Student: What is the target?

Tutor: Indole-3-glycerol-phosphate synthase from an unclassified Sulfurovum, possibly just one domain of this tryptophan biosynthesis enzyme.

Student: Here is its sequence: MKIFGHKWIPSASFYKINILEDIQRTPPNGILLFNSLKEDIEYIDYCLKNALLLAIEVEDITEAIFANALGIKYIFIESHNAKEIMSIAQHYLFDTQILVKIISIEEIESLAKIGVDGVVFSEAIKH

And the starting 64-residue minibinder: RRRRRRRSEEEEEEQARREEEKARIARMWLNLMVLEKQGKEDTPEYRELYREAERAQAEFDRAQ

Predicted structure:
């Protein structure tokens, strides 16, 4: 399991992109976190073609399947979807890593039992 | 032994620097795309970044 944003474990940061100008303010070594595959597809496609690491937020299995097929490195899912989405990811042997945002360390054990690829504390998500 | 391990670490660090430079350049071109979408092609900001991106890209390509 990967852990992002905990002081004991060095990790990259995710930079939330809400408007186009947000991209210009991110450092070169930051991971761009897009809201929607459909709305941001032009920039996501550019990142993929140029080997820039990126993440997207997905809400359902279909979006997760498309993200993996495109070769997106990370997807963020909500914990209530984690069991269902991980079942699909394991069945199709996803290379895309499945991450869940967490508030506290107490959430790690249940998510580890589900088998998510990582957890992200709020400190790793830059706005 | 320790010298060989030290050289391997230096090779890994050099590769990491090259990957960082490649990402930095790709980010310049991405920022140019953003400026184009904003209609800022005729600005000093756009022209300065474009020249920097071309220079960096050319130097990176020559080092390959």
């Amino acid at each position: 399991m990967k852990i992002f944003g905990h002081k004991w474990i060095p990790s990259a940061s995710f930079y939330k992109i809400n408007i186009l100008e947000d991209i210009q303010r991110t450092p070169p070594n930051g991971i761009l976190l897009f809201n929607s595959l459909k709305e941001d597809i032009e920039y996501i496609d550019y990142c993929l073609k140029n080997a820039l690491l990126l993440a997207i937020e997905v809400e359902d299995i279909t979006e997760a399947i498309f993200a993996n097929a495109l070769g997106i490195k990370y997807i963020f899912i909500e914990s209530h979807n984690a069991k269902e989405i991980m079942s699909i990811a394991q069945h199709y042997l996803f290379d895309t890593q499945i991450l869940v945002k967490i508030i506290s360390i107490e959430e790690i054990e249940s998510l580890a039992k589900i088998g998510v690829d990582g957890v992200v504390f709020s400190e790793a998500i830059k706005h | 032994r320790r010298r060989r391990r030290r050289r391997s670490e230096e090779e890994e660090e050099e590769q990491a620097r090259r990957e960082e430079e490649k990402a930095r350049i790709a980010r310049m071109w991405l920022n140019l795309m953003v400026l184009e979408k904003q209609g800022k092609e005729d600005t000093p900001e756009y022209r300065e970044l474009y020249r920097e991106a071309e220079r960096a890209q050319a130097e990176f390509d020559r080092a390959q």

Where is the site?

Tutor: The binder's first helix lies across helical target residues, including Ile23, Gln24, Tyr43 and Tyr46, and loop residues, including Thr26, Pro28 and Leu52. All structures and outcomes here come from computational prediction, not measurement. Each step mutates the parent, the best binder so far.

Student: Any binding benefit from L30F/K37E?

Tutor: None, it's a predicted liability, with no reliable pose. Binder Leu30 nestles among target Ile23, Tyr43 and Tyr46, where phenylalanine may be too bulky. Binder Lys37 pairs with target Glu42, which glutamate could repel.

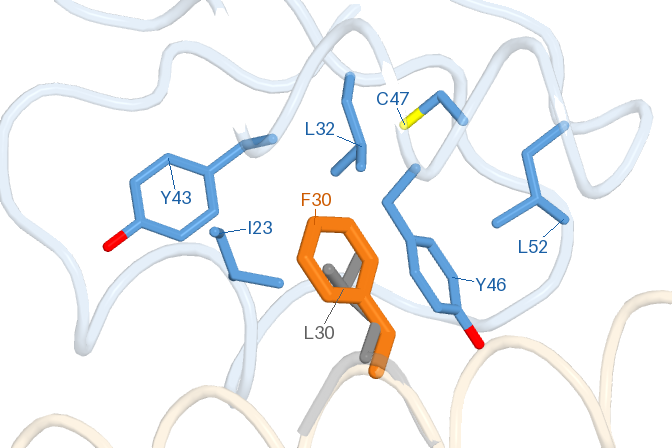
L30F near target Ile23, Tyr43 and Tyr46, with the old side chain gray, the new one orange and target residues blue. Dashes in these pictures mark polar contacts in a single prediction; some don't hold up in repeat predictions, and the text doesn't count them.

Student: Is A26L/R27M a gain or a loss?

Tutor: Seemingly neither; a predicted wash. Binder Arg27 hydrogen-bonds to target Ile23, Thr26 and Pro27, whereas methionine merely rests against Thr26. Binder Leu26 adds contact with target Asn50, perhaps compensating.

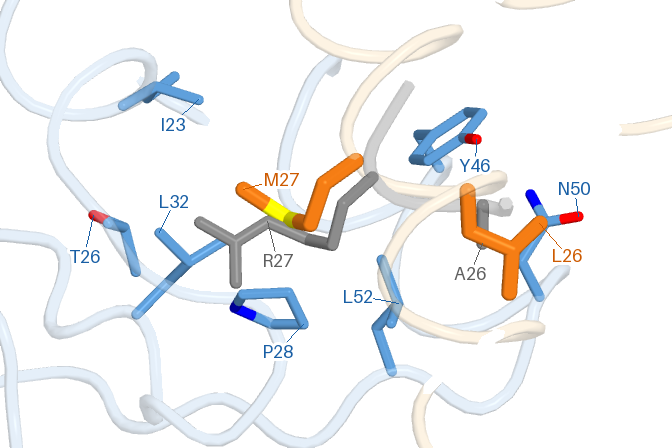
A26L/R27M near target Thr26, Asn50 and Leu52.

Student: How would you classify R27Y/L30F?

Tutor: Strongly affinity-reducing, by prediction. No convincing pose emerges to replace the binder's Arg27 hydrogen bonds and Leu30 packing. Phe30 now features in two losses, though never alone.

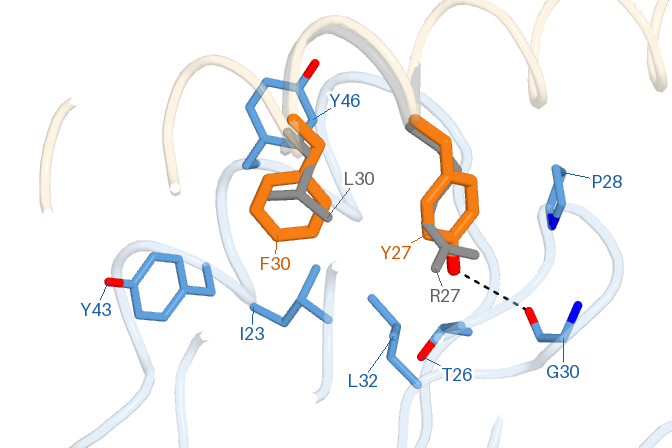
R27Y/L30F near target Ile23, Thr26 and Tyr46.

Student: How does A23I/R27V alter the interaction?

Tutor: The modelled interaction is greatly diminished, and the placement uncertain. Binder Ala23 only grazes target Pro28 and Leu52, so I suspect valine more: it cannot match arginine's reach or hydrogen bonding.

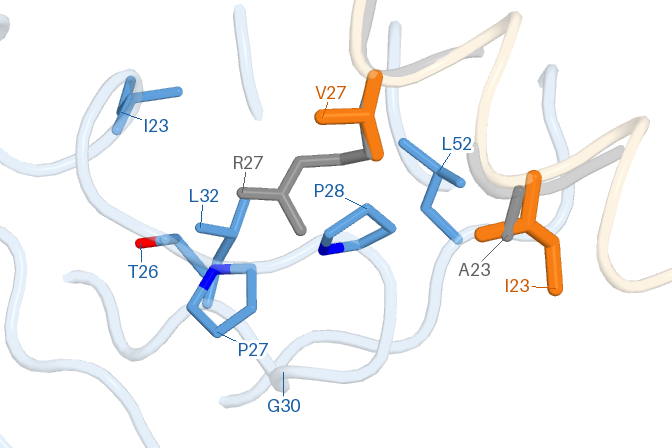
A23I/R27V near target Thr26, Pro28 and Leu52.

Student: Does A26I/R27M bring a benefit?

Tutor: No, a predicted cost. Binder Ile26 touches target Tyr46, Asn50 and Leu52, while Met27 again forfeits arginine's hydrogen bonds. Only position 26 differs from the neutral A26L/R27M, so leucine suits it better, perhaps because isoleucine's branching beside the backbone is awkward in a helix.

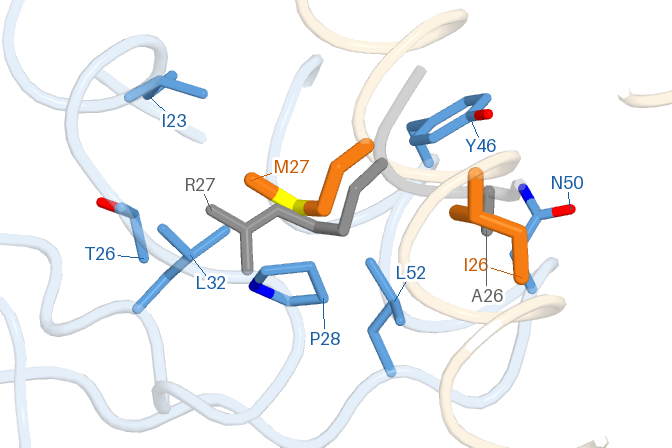
A26I/R27M near target Thr26, Tyr46 and Leu52.

Student: Is L30I/V34I a gain or a loss, in your view?

Tutor: A predicted loss, without a dependable pose. Binder Leu30 and Val34 both press on target Ile23, with Val34 also reaching Leu20 and Gln24. Both remain hydrophobic, so shape may matter here.

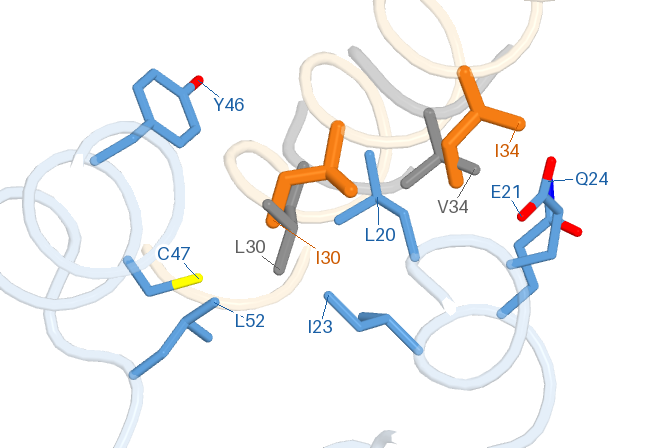
L30I/V34I near target Leu20, Ile23 and Tyr46.

Student: Where would you class N31R/K37F?

Tutor: As sharply reducing predicted affinity, with the pose unresolved. Binder Asn31 lies against target Gln24, and phenylalanine cannot keep binder Lys37's salt bridge to target Glu42. Either mutation could be responsible.

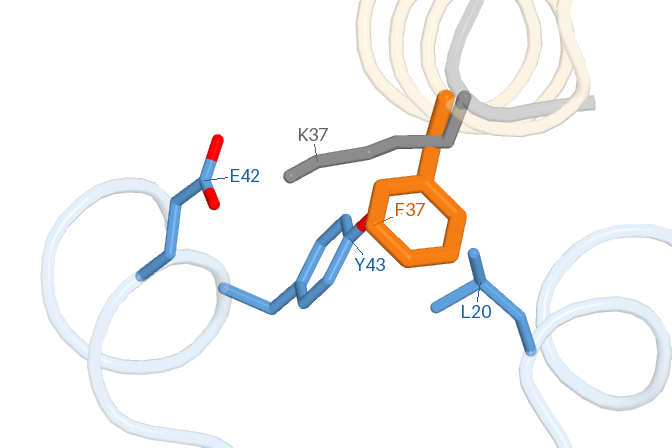
K37F, laid onto the parent's pose, near target Leu20, Glu42 and Tyr43.

Student: What does A23I/Q38M do to the interaction?

Tutor: It enhances it in the prediction, making this the new parent. Binder Ile23 settles against target Leu52, which alanine hardly reached. Binder Met38 trades glutamine's hydrogen bond to target Glu21 for packing against it. Added nonpolar contact plausibly helps, though the credit can't be divided.

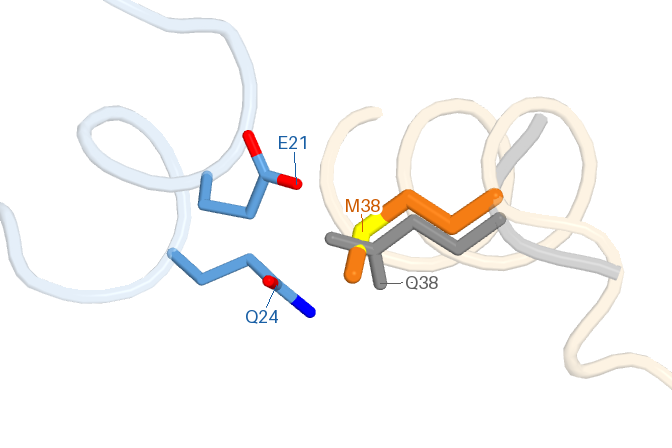
Q38M near target Glu21 and Gln24.

Student: Any benefit from M33Q/K37M?

Tutor: None, it's a large predicted liability, with no trustworthy pose. Binder Met33 lies across target Glu42, Tyr43 and Tyr46, and polar glutamine may suit those rings less. Methionine at 37 also removes the charge that paired with Glu42.

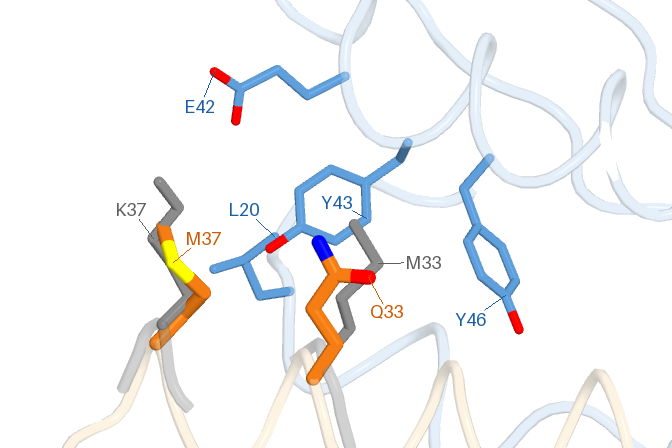
M33Q/K37M near target Glu42, Tyr43 and Tyr46.

Student: Is I23V/L30A a gain or a loss?

Tutor: A heavy predicted loss, and the binder cannot be placed reliably. Both side chains shrink, probably weakening position 23's contact with target Leu52 and leaving a hollow where Leu30 meets target Ile23 and the tyrosines.

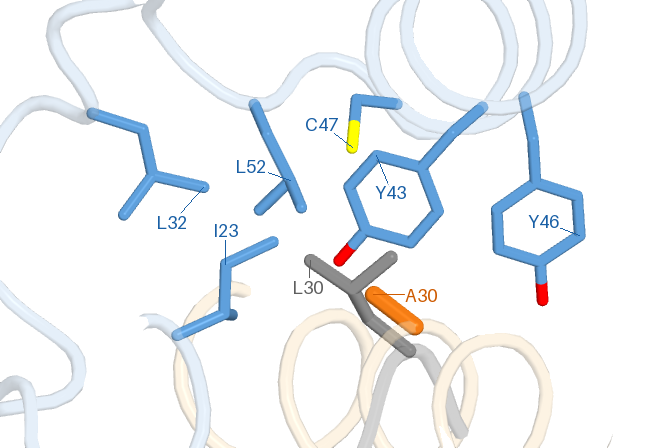
L30A near target Ile23, Tyr43 and Tyr46.

Student: How would you classify A26V/M38H?

Tutor: Strongly affinity-reducing in the model. Binder Val26 touches target Tyr46, Asn50 and Leu52 but loses alanine's backbone hydrogen bond to Tyr46. Binder His38 still meets target Glu21, while binder Val34 and Leu35 lose target Gln24, suggesting the helix sits differently.

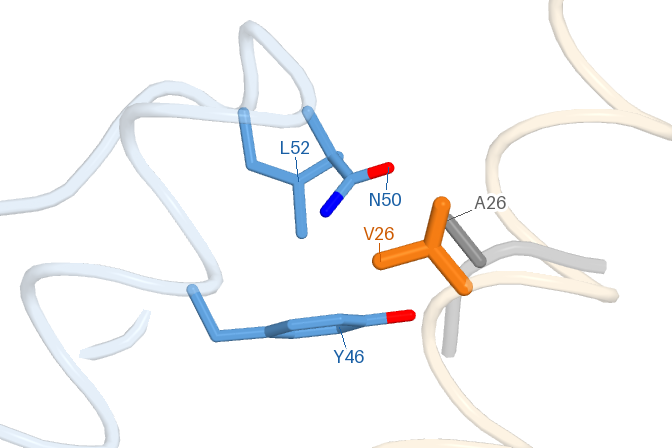
A26V near target Tyr46, Asn50 and Leu52.

Student: How does R27S/L35W change the interaction?

Tutor: The predicted interaction is diminished. Binder Ser27 keeps only contact with target Pro28, apparently too short for arginine's hydrogen bonds. Binder Trp35, despite its size, just brushes target Gln24, where leucine made solid contact.

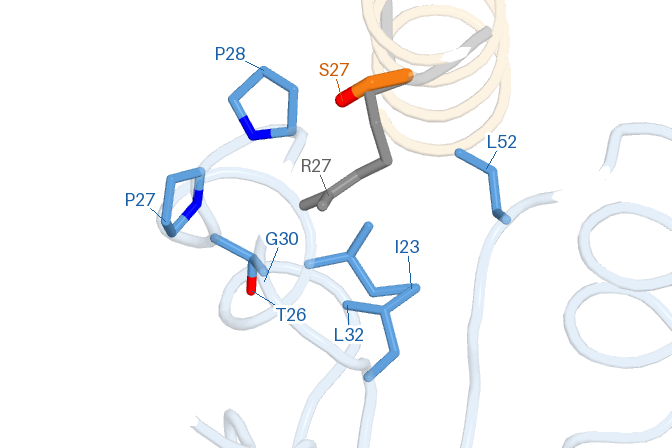
R27S near target Thr26, Pro27 and Pro28.

Student: Any binding benefit from W29N/N31R?

Tutor: Yes, a predicted benefit, and it becomes the parent. Binder Arg31 adds hydrogen bonds to target Gln24, where asparagine only packed, and binder Arg27 rearranges its bonds to the target backbone. Position 29 scarcely meets target Tyr46 before or after. Arg31 is therefore the likelier contributor, which casts suspicion on K37F in its earlier pairing.

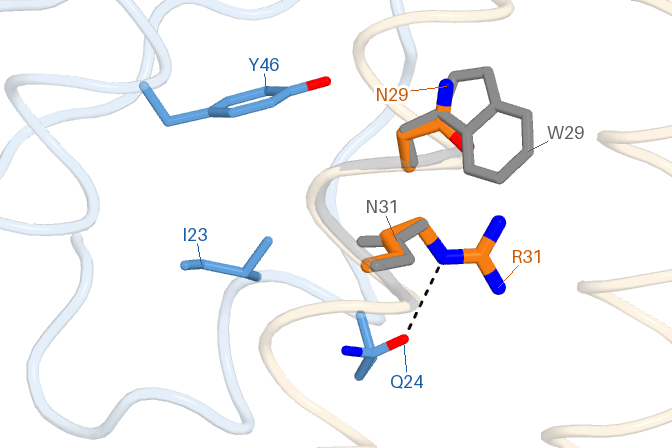
W29N/N31R near target Ile23, Gln24 and Tyr46.

Student: Is R27Q/M33F a gain or a loss?

Tutor: A large predicted loss. Binder Gln27 retains contact with target Pro28 but none of arginine's hydrogen bonds, and binder Arg31 loses a bond to target Gln24. Binder Phe33 keeps methionine's partners, so the contacts point more toward position 27.

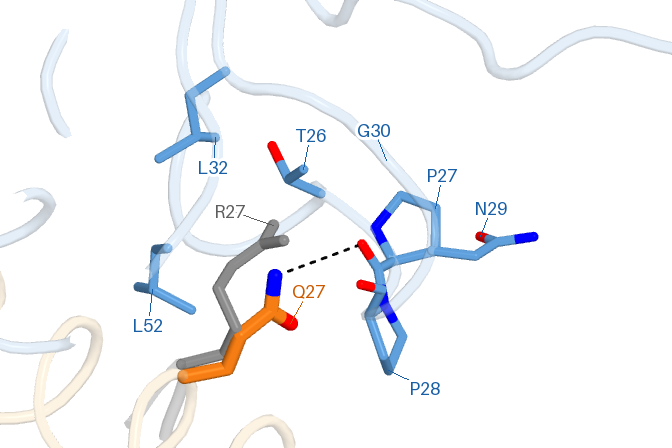
R27Q near target Thr26, Pro28 and Leu32.

Student: And the classification for A26L/R27Q?

Tutor: Markedly affinity-reducing, as computed. Binder Leu26 again reaches target Asn50. Binder Gln27 touches target Ile23 and bonds to Thr26's backbone, but gives up Pro28, Leu32 and Leu52. Glutamine seems to cover too little of this surface.

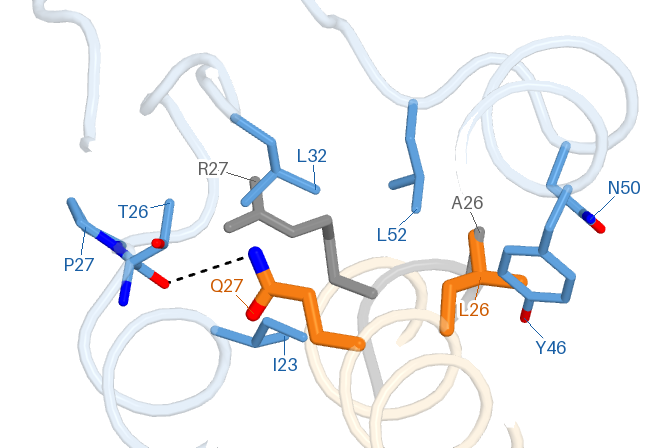
A26L/R27Q near target Ile23, Thr26 and Asn50.

Student: How does R3P/R27W alter the interaction?

Tutor: The predicted interaction is enhanced, so both mutations are kept. Binder Trp27 gives up arginine's bonds to the target backbone, but still hydrogen-bonds to Thr26 and lies against Thr26, Pro27 and Pro28. Flat rings often pack well on proline. Binder Leu30 gains target Tyr43 and Leu52, though binder Ile23 loses Leu52. Position 3, in a loop, makes no lasting target contact either way, so tryptophan probably drives the gain.

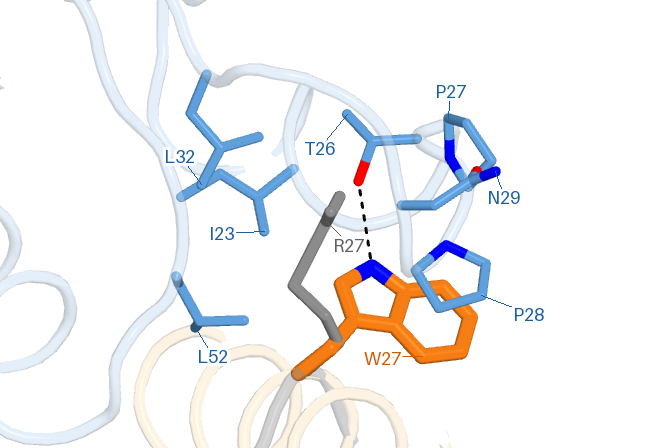
R27W near target Thr26, Pro27 and Pro28.

Student: Which design is best overall?

Tutor: That one, carrying R3P/A23I/R27W/W29N/N31R/Q38M. It is predicted to bind far better than the start, with a confidently modelled interface: RRPRRRRSEEEEEEQARREEEKIRIAWMNLRLMVLEKMGKEDTPEYRELYREAERAQAEFDRAQ

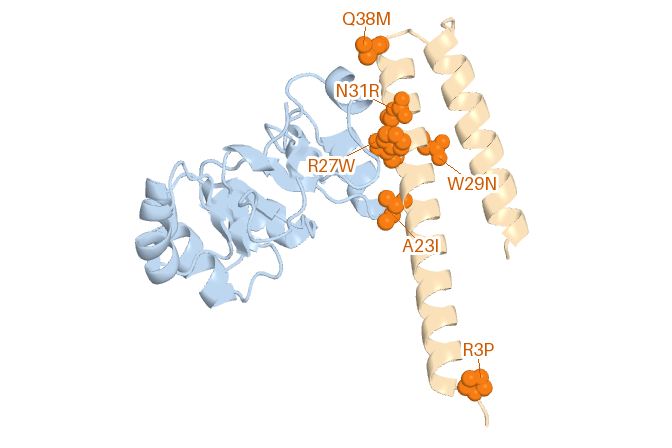
The final complex, with the target pale blue, the binder pale orange and side chains that differ from the start as orange spheres.

Student: So what does this target want?

Tutor: The predictions favor a hydrophobic helix face: binder Leu30, Met33 and Val34 against target Leu20, Ile23, Tyr43 and Tyr46. Binder Ala26 keeps a backbone hydrogen bond to target Tyr46, and leucine there seems better tolerated than isoleucine. At 27 they favor a large side chain that both covers the target's Thr26–Pro28 loop and donates a hydrogen bond, tryptophan over arginine. Toward the edge, they favor binder Arg31 and Leu35 against target Gln24, and Met38 against target Glu21.

They disfavor reshaping Leu30, isoleucine or valine at 26, and serine, valine or glutamine at 27; tyrosine there also loses, but alongside L30F. Every variant replacing binder Lys37 loses too, although its salt bridge is absent from the final model. Since all mutations come in pairs, most of these single-position preferences remain inferences.